# Reshaping a minibinder against a pentatricopeptide repeat protein

The binder covered a long, mostly helical surface on a pentatricopeptide repeat-containing protein from Trapa, where aromatic and aliphatic side chains lay among serines, threonines, asparagines and charged residues. It was a 66-residue minibinder with two helices, both resting against the target. All structures and binding effects described here were computed from modelled interfaces, not measured.

Target sequence: MYASCLSSAESDSFIDLPDCKHDPVRSVFKKMPKRNVVAWNTLITWYVRTERYTKTISQFRMMIKTVIKPSPVSFINVFPAVSGVGRIKLANYLYGLVLKLGHDFVGDLYIISSTIVMYAELGCLDIARKIFELWRSTRKF

Starting binder sequence: MKLSSEEEDKEFEEYLKKFKSRYKKVTKKRDEILAALVKKLENGDTDEDKIFEIMKKADDVVKIVK

A model of the two together, with the target as the first chain:
């Protein structure tokens, strides 16, 4: 029997295969009675550090779907996955979401810097430079 | 006041380089905390309050850089 995690012929919603059952971070996450943003960030971080970019993005989407407001850390953890899969449209959506969330997010040096790096890694240097110039004063303080 | 095109490119590149270096240090610390959490979970430790405290610690490391 080989990697049946790649088999998508049967169902859209089904349980992970045996190797996925030894995911201790996912296991603890599922058992938590209340899954706050810190728990979601931990799961997202686990997937991005193990270079599972598609899962990183899907868990970020699931967090939003369950009406959990992303924190600055949520964006910082998901941005490398977006540039890793090369999805410019998703980068535009996430940057738009950062702008909508207001001053606590757009004034955060790490969020703005990570956004610039995400676009630069996607090859969108004109957008990266625009953001760099727009937020120049934020970077100084 | 306008910077030359060469000066703007150099400033932009230096900014990216400095940020990537700081980000690497911060994420390395985050990853060390997460690796310690995974080790604790693999040893069968299930104290939910301590597990959440470690999760929060890893989360807070990323917030510190301002």
């Amino acid at each position: 029997m080989y990697a049946s995690c790649l088999s998508s012929a049967e169902s859209d919603s089904f349980i992970d295969l045996p190797d996925c059952k030894h995911d201790p971070v996912r296991s603890v996450f599922k058992k938590m009675p209340k899954r706050n943003v810190v728990a979601w960030n931990t799961l997202i971080t686990w997937y991005v550090r193990t270079e599972r970019y598609t899962k990183t993005i899907s868990q970020f989407r699931m967090m939003i779907k369950t009406v959990i407001k992303p924190s600055p850390v949520s964006f910082i953890n998901v941005f490398p996955a977006v540039s890793g899969v090369g999805r410019i449209k998703l980068a535009n959506y996430l940057y738009g979401l950062v702008l909508k969330l207001g001053h606590d997010f757009v004034g955060d040096l790490y969020i703005i810097s990570s956004t610039i790096v995400m676009y630069a890694e996607l090859g969108c240097l004109d957008i990266a430079r625009k953001i760099f110039e727009l937020w120049r004063s934020t970077r100084k303080f | 006041m306008k910077l030359s095109s060469e000066e703007e490119d150099k400033e932009f590149e230096e900014y990216l380089k400095k940020f990537k270096s700081r980000y690497k240090k911060v994420t390395k610390k985050r990853d060390e905390i997460l690796a310690a959490l995974v080790k604790k979970l693999e040893n069968g430790d299930t104290d939910e309050d301590k597990i959440f405290e470690i999760m929060k610690k890893a989360d807070d490391v990323v917030k510190i850089v301002k």

Each step mutated the working design, meaning the best binder so far, and was judged against it.

## Step 1

The binder received tyrosine in place of Glu8, glutamine in place of Phe12, leucine in place of Tyr15 and glutamate in place of Asp31. Both original rings had rested against target Ile116 and Phe132. For binding, the set was predicted to be severely detrimental. No reliable pose emerged, so the lost aromatic packing was only a suspected cause.

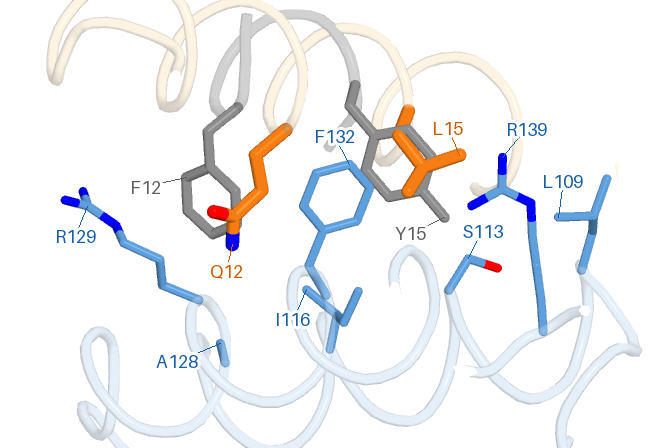
Leucine in place of Tyr15 and glutamine in place of Phe12 near target Ile116 and Phe132, with old side chains gray, new ones orange and target residues blue. Here and below, any dashes link polar atoms that lie close in one sampled model; a bond that most other predictions lack is treated as absent in the text.

## Step 2

Next came valine in place of Phe12, phenylalanine in place of Tyr15 and glycine in place of Ala35. Phe12 had nestled among target Ile116, Ala128, Arg129 and Phe132. With these introduced, binding was expected to weaken greatly. The binder could not be placed with confidence; valine may have been too small for that site.

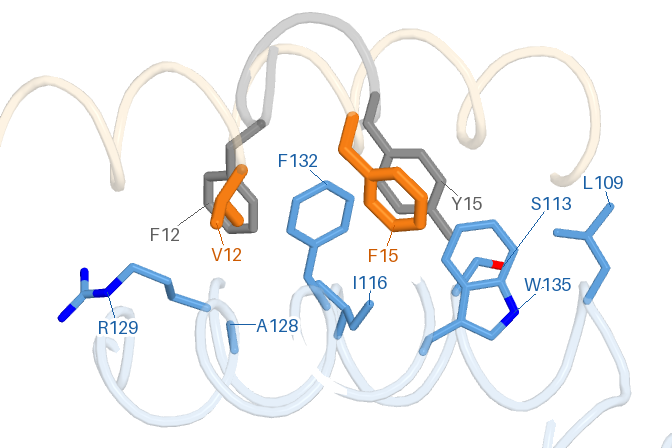
Phenylalanine in place of Tyr15 and valine in place of Phe12, near target Ile116 and Phe132.

## Step 3

This step put arginine in place of Lys56, which had grazed target Val38. The predicted bottom line was binding essentially unaffected. Arginine leaned more fully on that valine, but exchanging long, positive side chains apparently mattered little, and lysine stayed.

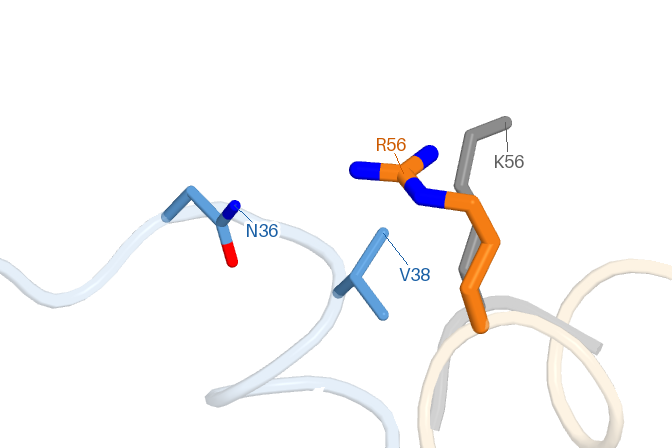
Arginine in place of Lys56, beside target Asn36 and Val38.

## Step 4

The mutations were methionine in place of Phe19, lysine in place of Asp31, alanine in place of Asp59 and glutamine in place of Lys66. The originals had engaged target Tyr110, Arg49, Asn41 and Asp108, respectively. This form was predicted to perform far worse than the working design. It gave no trustworthy pose, perhaps because salt bridges, hydrogen bonding and ring packing were removed together.

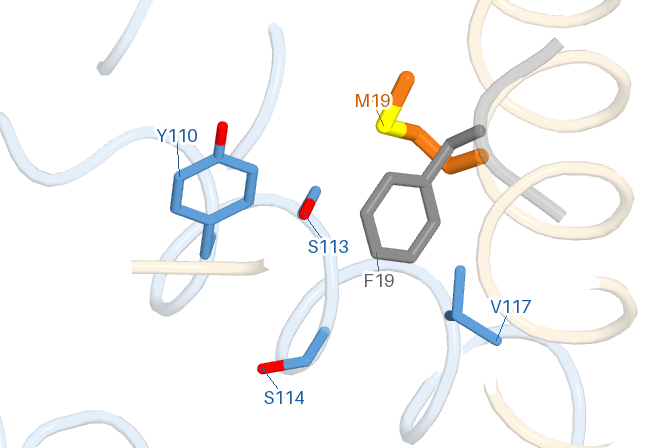
Methionine in place of Phe19, near target Tyr110, Ser113 and Val117.

## Step 5

The binder took tryptophan in place of Leu3, a loop residue that had brushed target Arg136. Its modelled hold was about unchanged. The ring found no lasting partner, suggesting that bulk offered little here. The starting sequence remained the working design.

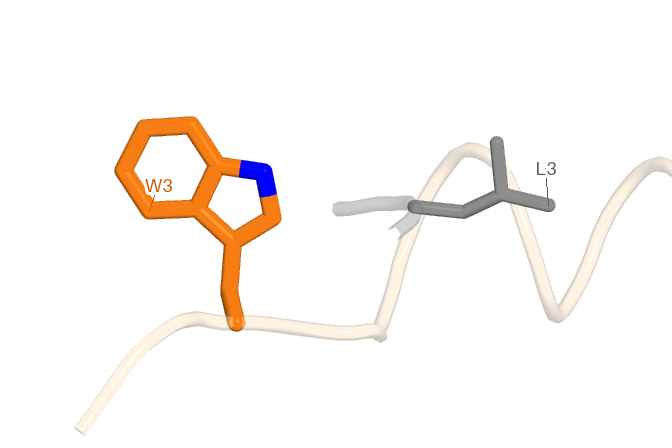
Tryptophan in place of Leu3, with the old binder laid onto the new pose and no target residue close enough to draw.

## Step 6

This step combined aspartate in place of both Glu8 and Glu11, histidine in place of Phe12 and lysine in place of Val65. Glu11 had paired with target Arg136, Phe12 had touched target Phe132, and Val65 target Tyr110. The combination was computed to be highly detrimental to binding. No dependable pose formed, and suspicion again fell on losing Phe12, though that change was not isolated.

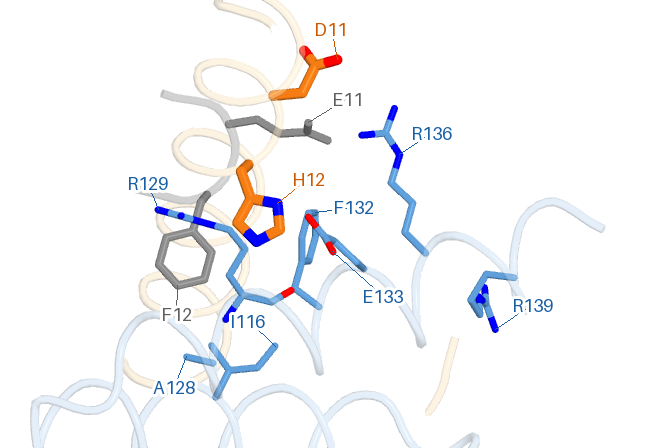
Histidine in place of Phe12 and aspartate in place of Glu11, near target Phe132 and Arg136.

## Step 7

The binder received phenylalanine in place of Tyr15, glycine in place of Thr27, valine in place of Leu41 and tyrosine in place of Lys63. Tyr15 had hydrogen-bonded to target Ser113, and Lys63 had lain against target Val73. Once these were introduced, binding was predicted to improve, and all four were carried forward.

Phe15 gave up the hydrogen bond but reached target Trp135. Tyr63 kept the valine contact, met target Tyr110 and hydrogen-bonded to target Asp108. Either ring may have helped by meeting an aromatic neighbour, but the credit could not be divided.

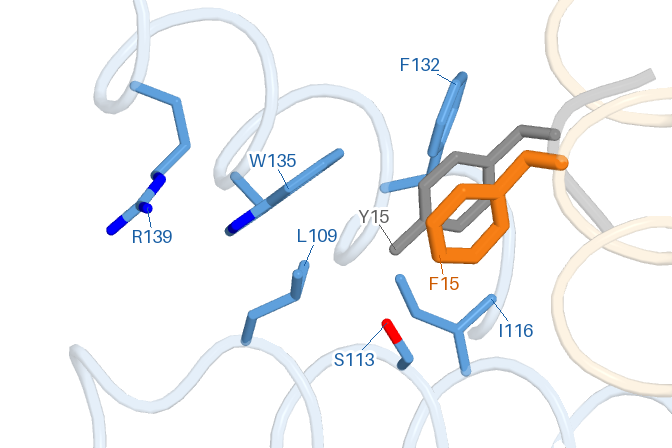
Phenylalanine in place of Tyr15, among target Ser113, Phe132 and Trp135.

## Step 8

Next came serine in place of Asp9, tyrosine in place of Phe12 and valine in place of Leu34. Asp9 had formed a salt bridge with target Arg129, and Leu34 had touched target Thr45 and Trp46. On balance, predicted binding was about unaffected, and the set was dropped. Ser9 hydrogen-bonded to the same arginine, Tyr12 retained most of the ring's contacts and Val34 added target Thr42, suggesting adequate substitutes.

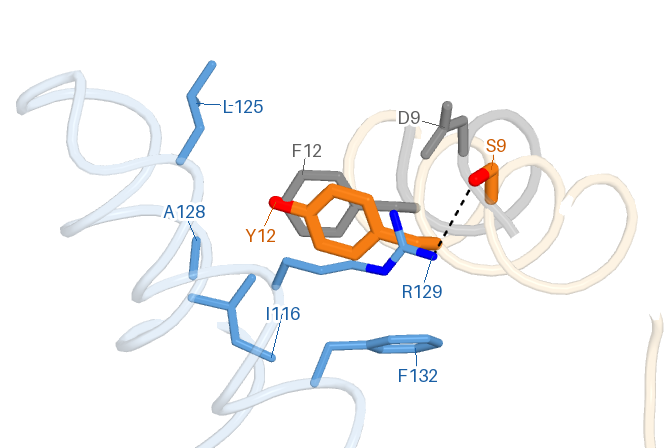
Tyrosine in place of Phe12 and serine in place of Asp9, near target Arg129 and Phe132.

## Step 9

This step put tyrosine in place of Lys20, which had rested on target Val117. The variant was predicted to perform on a par with the working design and was not kept. A new hydrogen bond to target Glu121 was possibly offset by packing lost at binder Phe12 and Leu16.

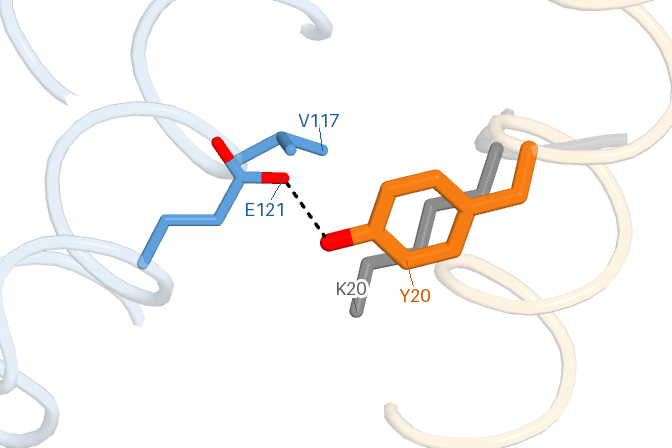
Tyrosine in place of Lys20, beside target Val117 and Glu121.

## Step 10

The second helix took alanine in place of Ile64, which had made no persistent target contact. The modelled hold tightened, and the mutation was kept. Alanine made no steady contact either, but binder Leu16, Tyr23 and Leu34 gained packing against target Ile116, Ser113 and Arg49, respectively. The helices may have settled differently; local contacts offered no explanation.

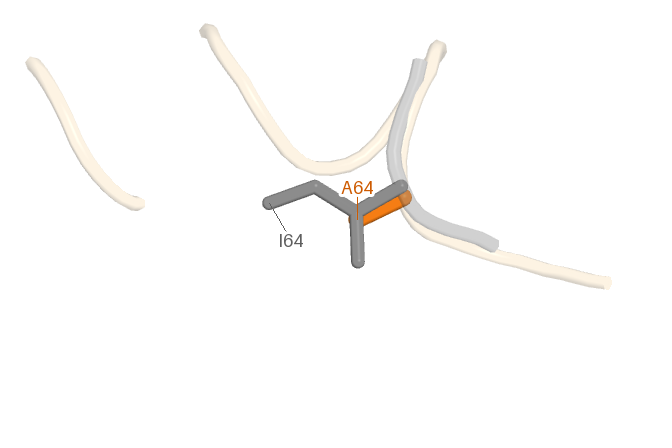
Alanine in place of Ile64, with no target residue close enough to draw.

## Step 11

The mutations were methionine in place of Glu8, tyrosine in place of Phe15 and leucine in place of Tyr63. Glu8 had sat near the like-charged target Glu133, Phe15 against target Trp135, and Tyr63 against target Asp108 and Tyr110. For binding, the set was predicted to be strongly detrimental. Met8 gained packing and Tyr15 regained its hydrogen bond, but Leu63 touched only target Val73, making the loss of Tyr63 a plausible, unproven cause.

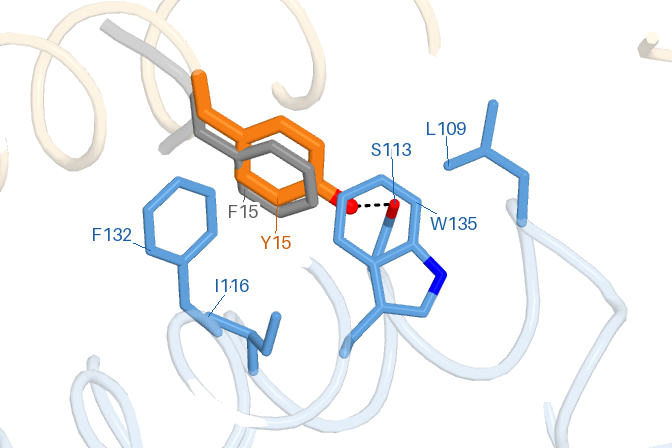
Tyrosine in place of Phe15, among target Ser113, Phe132 and Trp135.

## Step 12

The first helix took glutamate in place of Arg22, which had lain against target Tyr110. With this introduced, binding was expected to weaken. Glutamate found no stable partner, and binder Tyr23 lost its hydrogen bonds to target Ser113 and the backbone of target Tyr110. A shorter, acidic side chain probably covered the target's ring poorly.

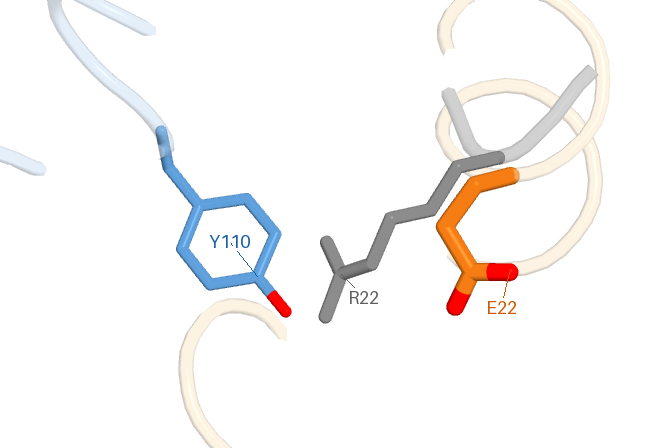
Glutamate in place of Arg22, beside target Tyr110.

## Step 13

This step combined tyrosine in place of Glu8, valine in place of Tyr23, glutamine in place of Asp31 and serine in place of Asp59. The last three had made polar contacts with target Ser113, Arg49 and Asn41, respectively. The computed verdict was much poorer binding. Tyr8 gained contacts, but Val23 and Ser59 scarcely reached the target and Gln31 lacked the salt bridge, losses that likely added up.

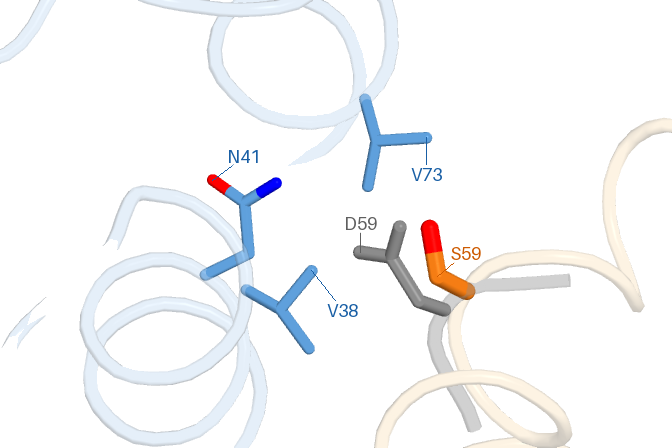
Serine in place of Asp59, near target Val38, Asn41 and Val73.

## Step 14

The binder received histidine in place of Lys20, leucine in place of Arg22, methionine in place of Lys56 and serine in place of Asp59. Arg22 had touched target Tyr110, and the others target valines. This form was predicted to perform worse than the working design. Leu22 and Met56 preserved their packing, while His20 switched to target Glu121. Ser59 still hydrogen-bonded to target Asn41 but left target Val38 and Val73, which may have contributed.

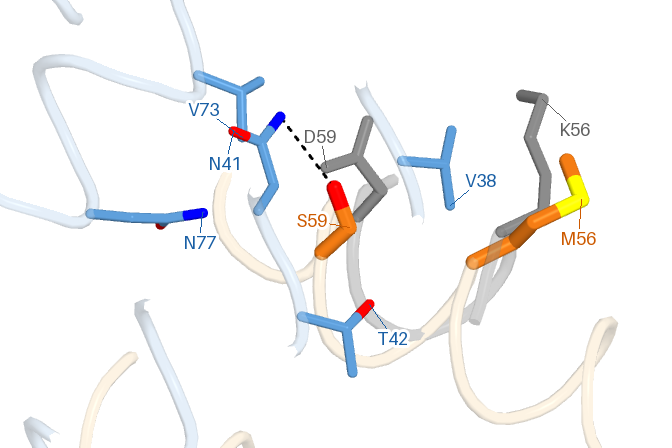
Serine in place of Asp59 and methionine in place of Lys56, near target Val38, Asn41 and Val73.

## Step 15

Next came valine in place of Ala58, which had no regular partner on the target. The predicted hold was essentially unchanged, so alanine stayed. Valine reached target Thr45, but binder Leu16 and Leu34 lost some packing, perhaps cancelling the gain.

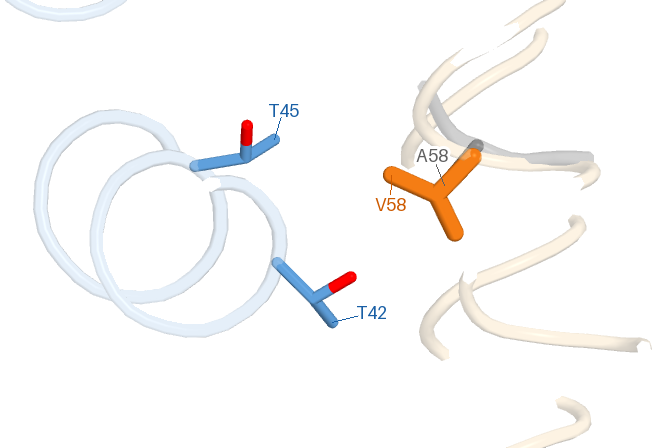
Valine in place of Ala58, beside target Thr42 and Thr45.

## Step 16

The mutations were histidine in place of Phe19, glutamine in place of Arg30 and arginine in place of Glu42. Phe19 had touched target Leu109, Tyr110 and Ser113, and Arg30 target Thr45 and Asn77. For binding, the set was predicted to be beneficial, and it joined the working design.

His19 added a hydrogen bond to target Ser113, Gln30 preserved the arginine's contacts, and Arg42 skimmed target Lys21 and Pro24. A polar ring plausibly suited the serine, though histidine was not tested alone.

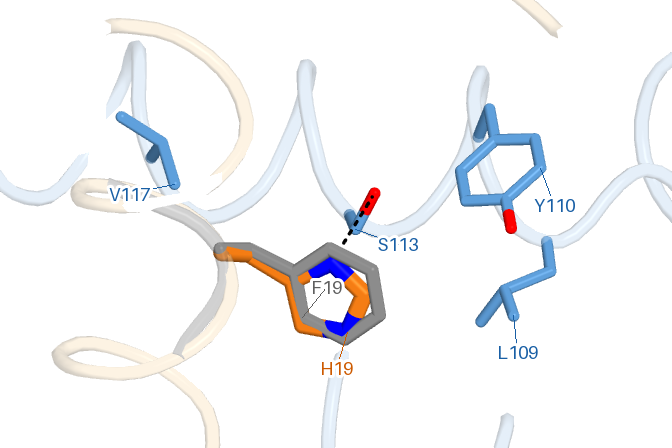
Histidine in place of Phe19, near target Leu109, Tyr110 and Ser113.

## Step 17

This step combined isoleucine in place of Leu16, glutamate in place of Gly27, aspartate in place of Gln30 and methionine in place of Asp59. The last three had hydrogen-bonded to target Arg49, Asn77 and Asn41, respectively, glycine through its backbone. The modelled hold loosened sharply. Those bonds vanished and the pose shifted, suggesting that this polar stretch helped position the binder.

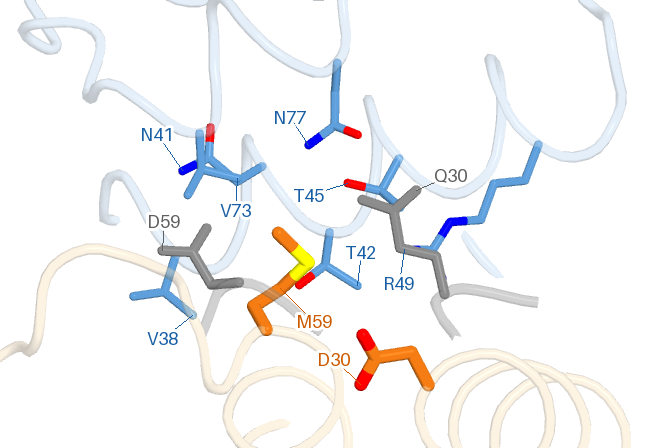
Methionine in place of Asp59 and aspartate in place of Gln30, near target Asn41, Thr45 and Asn77.

## The resulting design

The best design carried the mutations of steps 7, 10 and 16. It was predicted to bind far better than the start, with a confidently modelled interface.

Final binder sequence: MKLSSEEEDKEFEEFLKKHKSRYKKVGKKQDEILAALVKKVRNGDTDEDKIFEIMKKADDVVYAVK

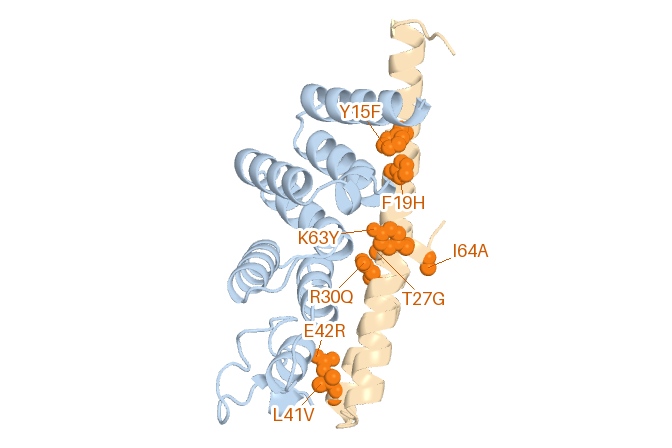
The final complex, with the target pale blue, the binder pale orange and side chains that differ from the start as orange spheres.

## What this target wanted

The predictions favored aromatic rings at binder positions 12 and 15, against the hydrophobic patch around target Ile116 and Phe132. Tyrosine was tolerated at position 12, whereas glutamine, valine and histidine appeared only in sets that fared far worse. Around target Tyr110 and Ser113, they favored side chains combining packing with hydrogen bonding, namely binder His19, Tyr23 and Tyr63, alongside the long Arg22.

Elsewhere, the favored binder offered glutamine or arginine at position 30 to target Asn77, Asp31 to target Arg49, and Asp59 to target Asn41 and nearby valines. Every set replacing Asp31 or Asp59 lowered predicted binding.

Most of these preferences were inferred from grouped mutations. Single mutations directly supported alanine at position 64 and avoiding glutamate at position 22, while extra bulk at positions 3, 20, 56 or 58 brought no clear predicted gain.